Mutating a nanobody against a putative endonuclease

The target is a putative endonuclease from Pseudomonadota: MRDPIQPCVYILASRRNGTLYTGVTGDLVRRVALHRAATAGFCATYGVHRLVYFELLGRMEDAILREKRVKRWRRAWKLALIEGVNPGWEDLYQSLRTGDLNLAPFAAPPIRGDRRDALGPGPSPDQVRSRPG

The starting nanobody, numbered sequentially rather than by an antibody scheme: EVQLVESGGRLVRTGGSLRLSCAASGFTSSIIAMGWFRQAPGKEREVVAAIHPVLRKTWHADSVKGRFTISRDNAKNTVYLQMNSLKPEDTAVYYCAARALLFRSSSTKDYWGQGTQVTVSS

The predicted pose of the binder on its target:
Amino acid sequence: MRDPIQPCVYILASRRNGTLYTGVTGDLVRRVALHRAATAGFCATYGVHRLVYFELLGRMEDAILREKRVKRWRRAWKLALIEGVNPGWEDLYQSLRTGDLNLAPFAAPPIRGDRRDALGPGPSPDQVRSRPG
Amino acid sequence: EVQLVESGGRLVRTGGSLRLSCAASGFTSSIIAMGWFRQAPGKEREVVAAIHPVLRKTWHADSVKGRFTISRDNAKNTVYLQMNSLKPEDTAVYYCAARALLFRSSSTKDYWGQGTQVTVSS
Repeated sequence: MRDPIQPCVYILASRRNGTLYTGVTGDLVRRVALHRAATAGFCATYGVHRLVYFELLGRMEDAILREKRVKRWRRAWKLALIEGVNPGWEDLYQSLRTGDLNLAPFAAPPIRGDRRDALGPGPSPDQVRSRPG
Repeated sequence: EVQLVESGGRLVRTGGSLRLSCAASGFTSSIIAMGWFRQAPGKEREVVAAIHPVLRKTWHADSVKGRFTISRDNAKNTVYLQMNSLKPEDTAVYYCAARALLFRSSSTKDYWGQGTQVTVSS
């Protein structure tokens, strides 16, 4: 069964600290697959295929506004956004595609009080100011 | 970090209906799946229903198909479990869970709520 669209803003990169492409879509996996398969256009010309960042939003209108804002950000701000959650610039595409959809049980509930290691991934950019005023 | 807060669990009679809610807060933009689990006294935890908004799929356990429906309000980062035709066998603590993609390692991390009690009386 297929659910309604899921508004997403995403960033593709050619490599660590490389060329960036910001986009918006209702179907992240399909859209990124099209970018990776394309033989013409900006992403194909500059080899911009790595999915290095994404965020889900509730409404398409909010996602469109968010994408326009991020596109206008200075490069340093885009880099900070990416590196805040993805310092290794890992390509997230395969994890999304394979994302274990047998819906096998999530890991067992943690003991109350479990804490994340401070040396793990940095805090996710909570409310990366994606909410319009 | 992600926090999940369940609400809506209570005592209901057999045949009744109940809707559970699970609101996600904190860093929610990389949550790629959410679901409901339950655990009855003396039994193993079992998955009840799940929603994977990025892949646009839902799933329900056979024991609840046709009676329970999972849904999500994307604008509120909230997932619901509508439970109809409740039976005493549905008595359990219901847990909300979310799976986030950890970008750094391209791996996932699961987050759990504290649970909400649903009791179905005869």

None of these binders has been made or tested, so every structure and binding effect is a prediction.

True or false: with Leu101Phe in CDR3, the nanobody is predicted to bind less well than the starting design.

Result: False; it does about as well. The leucine rests against target Phe54 and Leu92, and the larger ring also reaches Ser95 and Leu96. That extra coverage brings no clear gain, so the starting design remains the current lead.

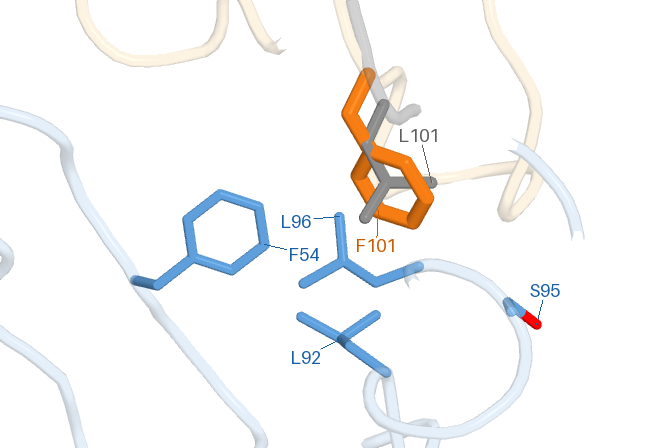
Leu101Phe, with the old side chain in gray, the new one in orange, and target Phe54, Leu92, Ser95 and Leu96 in blue. The close-ups each come from a single predicted structure, whose polar contacts are dashed; only those that persist from model to model count as bonds in the text.

Should Arg56Leu, in CDR2, be considered a downgrade from the current lead?

Result: Yes, a predicted downgrade. The arginine forms a salt bridge with target Asp27 and hydrogen bonds to the backbone of Asp3 and Pro4. A leucine side chain can do neither, which may be why this candidate cannot be placed reliably on the target.

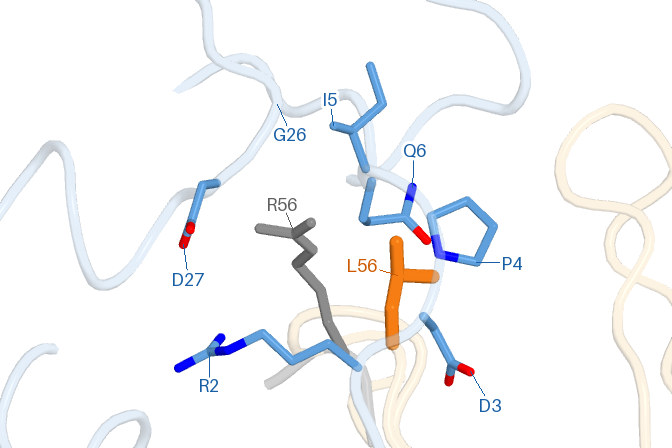
Arg56Leu laid onto the earlier design's pose, near target Asp3, Pro4, Ile5 and Asp27.

Is Phe27Thr, in CDR1, worth pursuing for binding?

Result: Yes, it is predicted to bind better, and becomes the current lead. The phenylalanine only grazes target Val85, and the threonine has no lasting partner. The nanobody shifts, its Arg56 settling against target Asp27 while losing a hydrogen bond to Pro4. These contacts do not readily explain the gain.

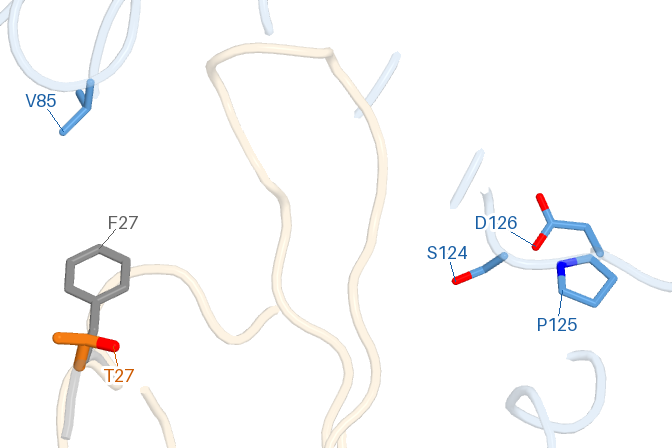
Phe27Thr, with target Val85, Ser124, Pro125 and Asp126.

Is the combination of Ile32Trp, Ile51Thr and Arg56Lys harmful or helpful?

Result: Very harmful, by prediction. In the lead, binder Ile32 touches target Leu96, binder Ile51 touches target Asp3, and binder Arg56 pairs with target Asp27. The candidate has no dependable bound arrangement. Tryptophan may be too bulky, or lysine may miss arginine's hydrogen bonds despite keeping its charge, but the effects cannot be separated.

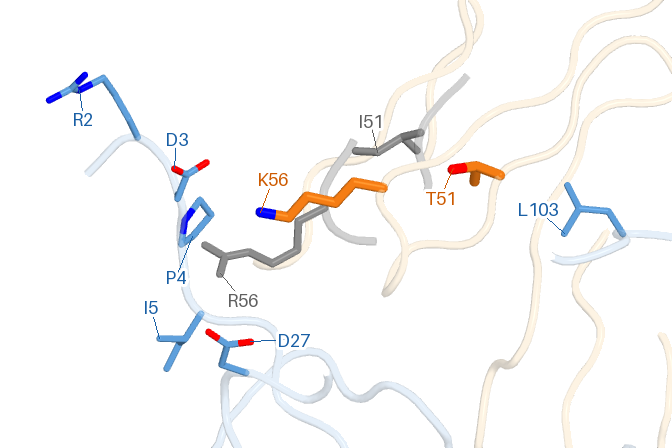
Arg56Lys and Ile51Thr, with target Arg2, Asp3, Pro4, Ile5 and Asp27.

True or false: with Thr58Arg in CDR2, the binder no longer holds the target as well as the current lead.

Result: False; it is predicted to bind better. Threonine hardly reaches target Asp3, whereas the long, positive arginine lies against it and forms a salt bridge, a plausible source of the gain. Binder Arg99 also adds a hydrogen bond to the backbone of target Pro105. Thr58Arg joins Phe27Thr in the lead.

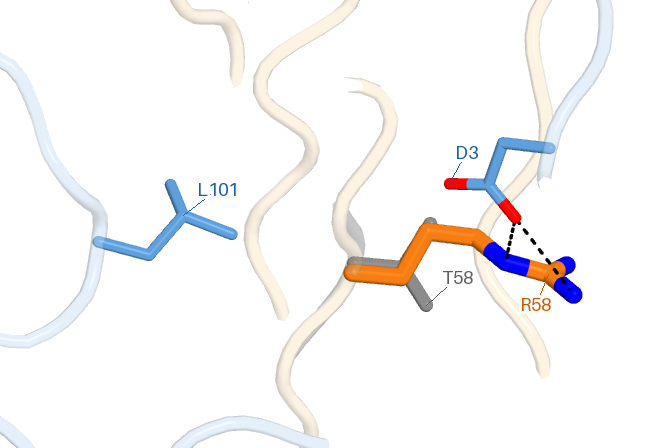
Thr58Arg, with target Asp3 and Leu101.

Does Ser29Val, in CDR1, count as a downgrade?

Result: Yes, predicted binding weakens. The serine sits against target Glu55, and its backbone hydrogen bonds to that of Leu56, both in a target strand. With valine, the bond disappears, Glu55 is only brushed and the nanobody moves. The branched side chain may prevent the close approach that backbone pairing needs.

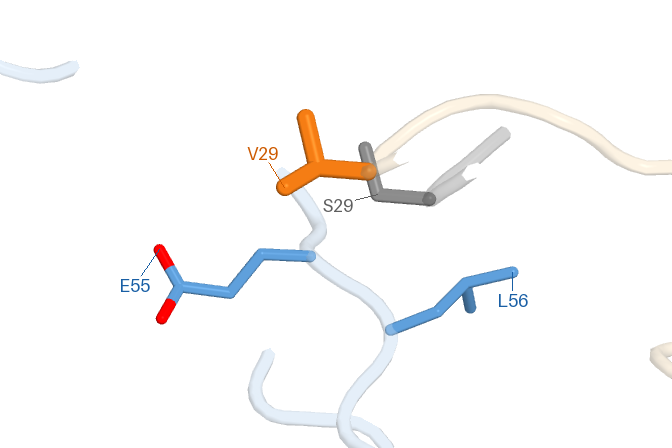
Ser29Val, with target Glu55 and Leu56.

Is Pro53Leu, in CDR2, worth pursuing?

Result: Not for binding, which is predicted to stay about the same. Proline skims target Gln6, and leucine adds only a glancing contact with target Leu56. As the nanobody shifts, its Leu101 takes over from its Ile32 against target Leu96, seemingly an even trade.

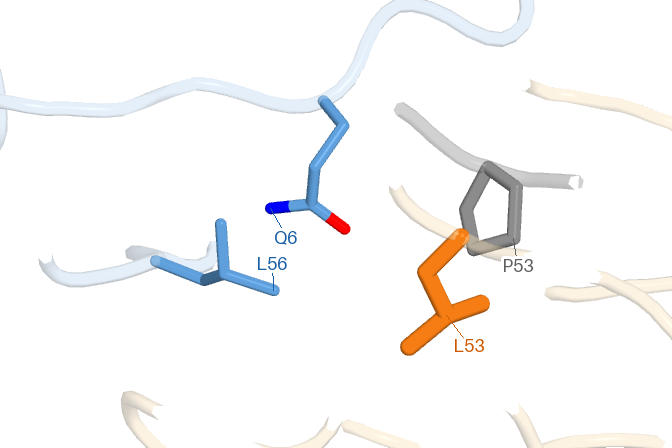
Pro53Leu, with target Gln6 and Leu56.

Are His52Asn, Pro53Arg and Leu101Phe together harmful or helpful?

Result: Helpful, the prediction says, and all three enter the current lead. At binder position 52, a hydrogen bond to the target backbone moves from Gly99 to the target's own Leu101. Binder Arg53 hydrogen bonds to target Gln6 and lies against Gln6 and Leu56, where proline made little contact. Binder Phe101 extends from target Phe54 to the helix bearing Leu92, Ser95 and Leu96. Framework Arg72 also gains a salt bridge to target Asp3. Leu101Phe alone was neutral in the starting design, and no single mutation can be credited here.

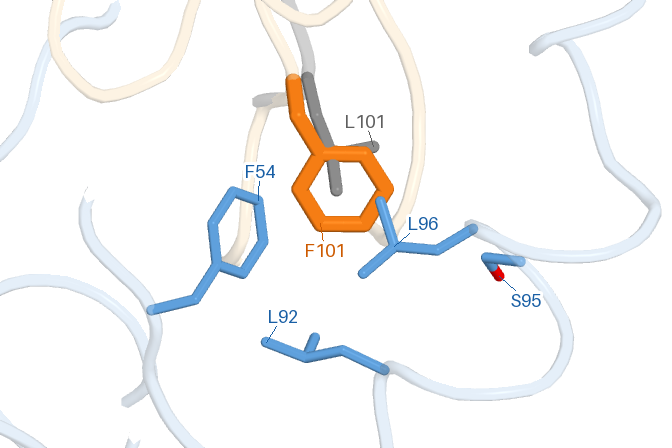
Leu101Phe, with target Phe54, Leu92, Ser95 and Leu96.

True or false: with Arg58Val, Arg99Trp and Phe103Ser, the binder falls short of the current lead.

Result: True, it is predicted to bind far less well. Valine gives up the salt bridge to target Asp3. In CDR3, tryptophan touches target Pro105, replacing arginine's contact with Phe106 and hydrogen bond to the Asp100 backbone. Serine scarcely reaches the patch that phenylalanine covered, target Tyr53, Phe54, Val85, Asn86 and Leu92. Any of these losses could contribute.

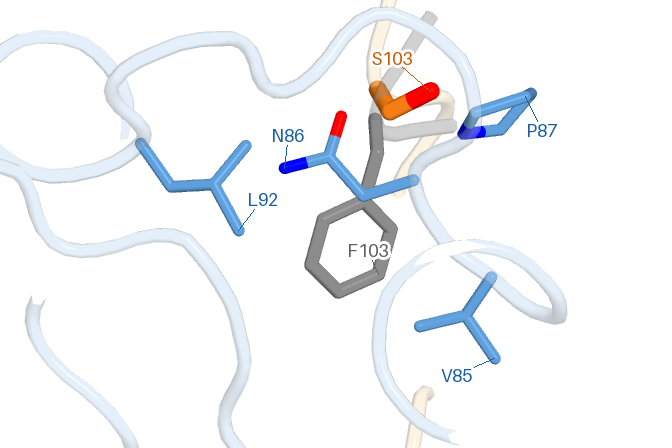
Phe103Ser, with the old binder laid onto the new pose, near target Val85, Asn86, Pro87 and Leu92.

Should a candidate with the reversions Arg53Pro, Arg58Thr and Phe101Leu be considered a downgrade?

Result: Yes, a large predicted downgrade. Proline loses the hydrogen bond to target Gln6, threonine loses the salt bridge to target Asp3, and leucine keeps target Phe54 and Leu96 but releases Leu92 and Ser95. Binder Arg56 and Arg72 also lose bonds to target Asp3, suggesting that the contacts around the target's N-terminus support one another.

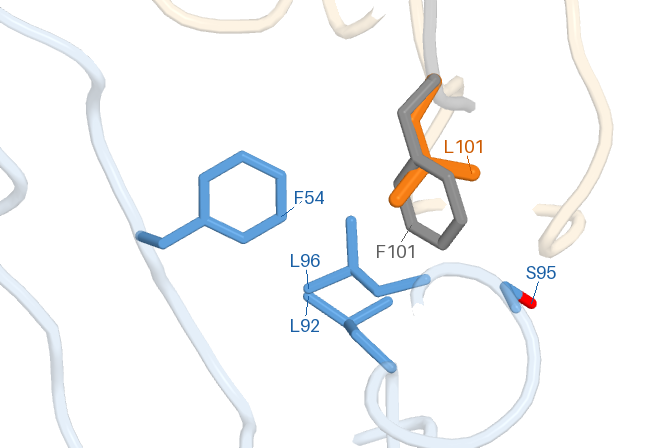
Phe101Leu, with target Phe54, Leu92, Ser95 and Leu96.

Is a candidate carrying Gly35Met, Arg56Asn and Leu102Trp worth pursuing for binding?

Result: No, it is expected to bind worse. Methionine reaches target Phe106, which glycine hardly met, and tryptophan loses leucine's faint contact with target Leu119. The short asparagine still touches target Asp3 but lacks arginine's backbone hydrogen bonds and salt bridge to target Asp27. That seems the likeliest cost, though it is not isolated.

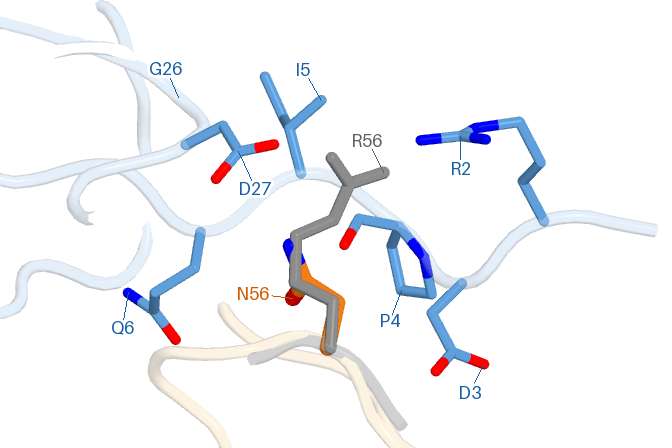
Arg56Asn, with target Asp3, Pro4, Ile5 and Asp27.

Do Ile32Leu, Gly35Ser and Lys57Met together harm or help?

Result: They harm predicted binding. Leucine keeps target Phe54 and Leu101 and adds Leu96, serine meets target Phe106, and methionine, like lysine, only grazes the target. The cost may lie in the accompanying shift, which separates binder Ala33 and Ala97 from target Phe106, and binder Phe103 from target Asn86.

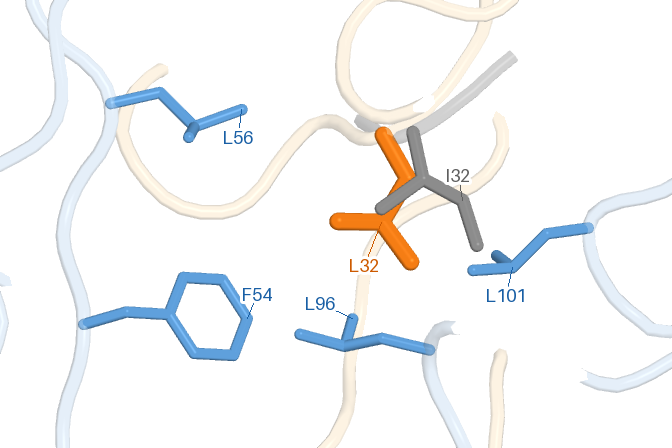
Ile32Leu, with target Phe54, Leu56, Leu96 and Leu101.

True or false: with Arg58Thr alone, the binder no longer matches the current lead.

Result: False; predicted binding is about the same. The salt bridge from this position to target Asp3 goes, leaving only light contacts. Arginine helped here earlier, so its value seems to depend on context, perhaps because binder Arg72 now also pairs with that aspartate. The lead keeps Arg58.

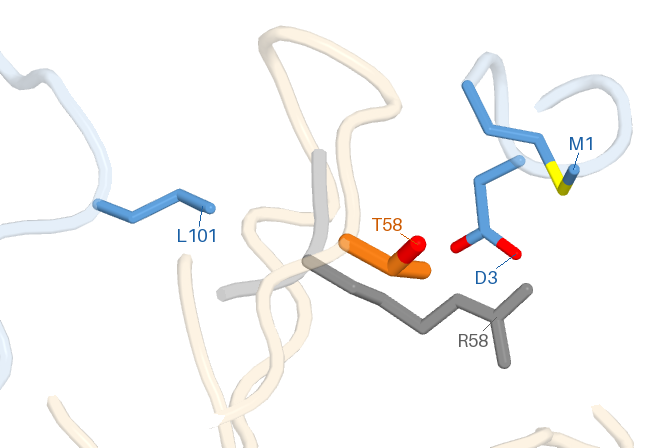
Arg58Thr, with target Met1, Asp3 and Leu101.

Would Lys109Glu, in CDR3, be a downgrade?

Result: No, essentially a lateral move in predicted binding. Lysine lies against target Asp117, while glutamate finds no regular partner. When a charge reversal beside an aspartate matters so little, the contact is probably peripheral.

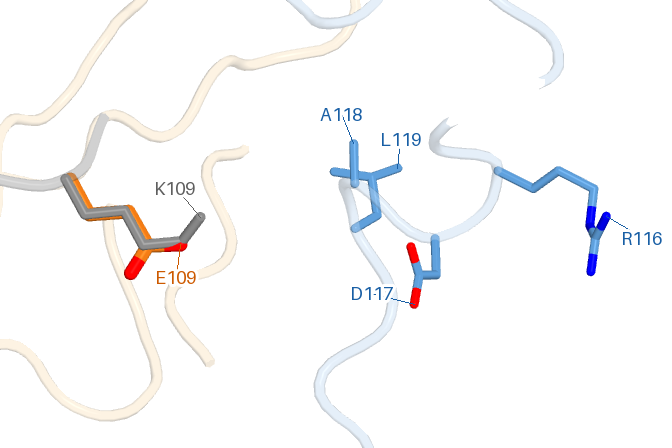
Lys109Glu, with target Arg116, Asp117, Ala118 and Leu119.

Is it worth pursuing Ala33Trp, Phe103Leu and Tyr111Lys together?

Result: Not for binding, which is computed to be roughly unchanged. Leucine loses phenylalanine's hold on the patch around target Tyr53, Phe54 and Val85. Tryptophan keeps alanine's contact with target Phe106, adds Asp100 and Leu103, and hydrogen bonds to the Asp100 backbone. Binder position 111 stays clear of the target. The gain at one site may offset the loss at the other.

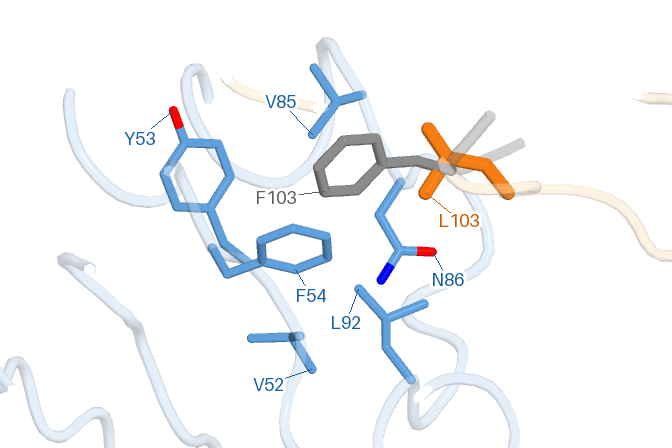
Phe103Leu, with target Tyr53, Phe54, Val85, Asn86 and Leu92.

Is combining Ile32Lys, Ile51Asp and Arg53Tyr harmful or helpful?

Result: Severely harmful, by prediction, and no convincing complex emerges. Lysine puts a charge where isoleucine met the hydrophobic target residues Phe54 and Leu101. Tyrosine replaces the arginine that bonded to target Gln6. Binder Ile51 makes little target contact, but this position usually faces a nanobody's core, where aspartate could be disruptive. Each is a possible cause.

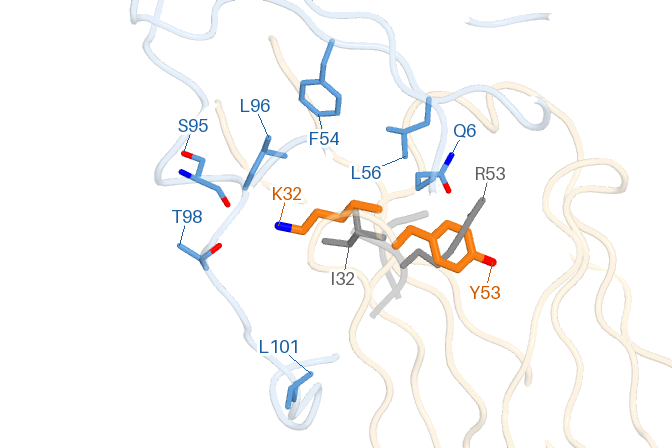
Ile32Lys and Arg53Tyr, with target Gln6, Phe54, Leu56, Leu96 and Leu101.

True or false: with Ile32Val, Arg56Tyr and Leu102Phe, the binder holds the target less well than the current lead.

Result: False; it is predicted to bind about as well. Valine preserves the contacts with target Phe54 and Leu101, and binder position 102 loses only a marginal contact. Tyrosine gives up arginine's salt bridge but lies along target Asp3, Ile5, Gln6 and Asp27, hydrogen bonding to the backbone of Gln6 and Gly26. It also removes a positive charge near target Arg2. Reach and hydrogen bonding may therefore matter more here than charge. The lead is unchanged.

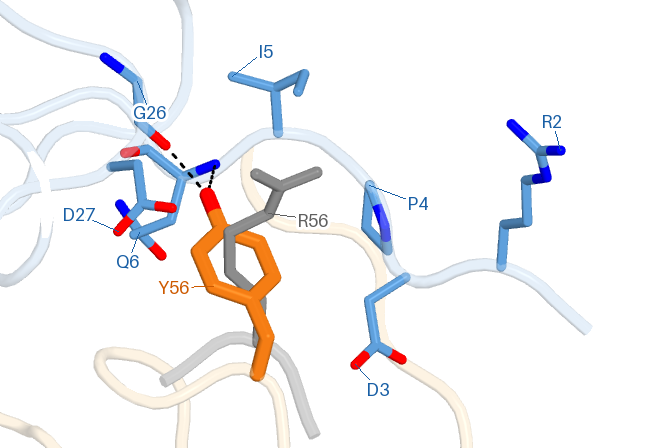
Arg56Tyr, with target Arg2, Asp3, Ile5, Gln6, Gly26 and Asp27.

Should Asn52Asp, in CDR2, be considered a downgrade?

Result: No, the prediction makes it a lateral move. Asparagine's hydrogen bond to the backbone of target Leu101 gives way to a contact with target Asn102, and the shifted nanobody brings its Val54 against target Leu96. That hydrogen bond appears replaceable.

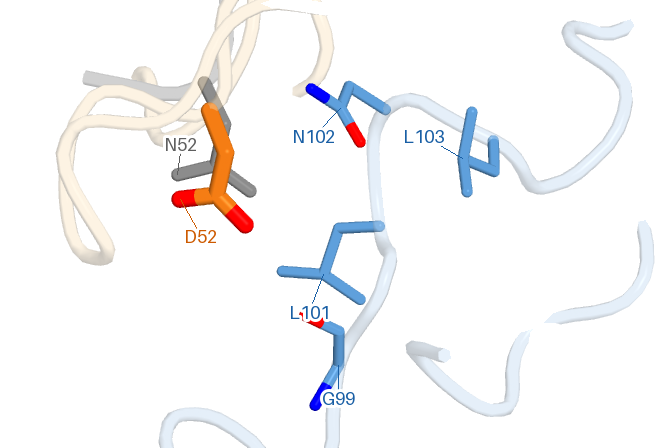
Asn52Asp, with target Gly99, Leu101, Asn102 and Leu103.

The best design overall carries Phe27Thr, His52Asn, Pro53Arg, Thr58Arg and Leu101Phe. It is predicted to bind far better than the start, with moderate confidence in the modelled interface.

Its sequence: EVQLVESGGRLVRTGGSLRLSCAASGTTSSIIAMGWFRQAPGKEREVVAAINRVLRKRWHADSVKGRFTISRDNAKNTVYLQMNSLKPEDTAVYYCAARAFLFRSSSTKDYWGQGTQVTVSS

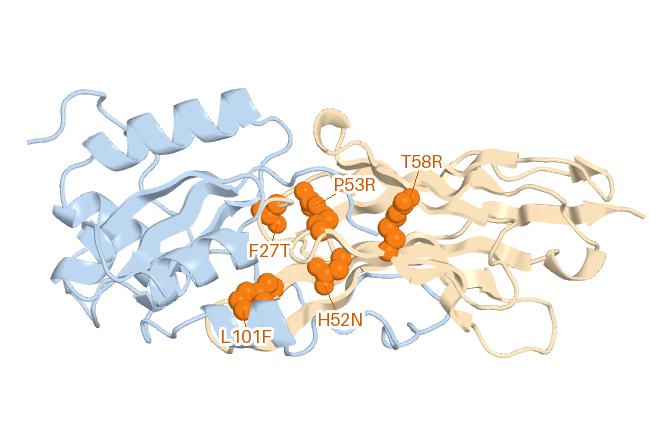
The final complex, with the target in pale blue, the binder in pale orange and side chains that differ from the start as orange spheres.

The predictions favor long, hydrogen-bonding side chains facing the target's N-terminus and Asp27, supplied by binder Arg53, Arg56, Arg58 and Arg72. At position 56, tyrosine is tolerated in one combination, while leucine fares worse, as do combinations containing lysine or asparagine. Arg58 helps in one background and is dispensable in a later one.

They also favor hydrophobic cover around target Phe54 and Leu92, from binder Phe101, Phe103 and a modest aliphatic residue at position 32. Binder Ala33, Phe37, Ala97, Arg99 and Trp112 surround target Phe106. In CDR1, serine at 29 preserves backbone pairing with target Leu56, and threonine is preferred to phenylalanine at 27 for reasons the contacts leave open.

In the binder, the predictions argue against valine at 29, leucine at 56, and reverting 53, 58 and 101 together. Tryptophan or lysine at 32, polar residues at 51 and serine at 103 also look risky, though each appears only alongside other mutations.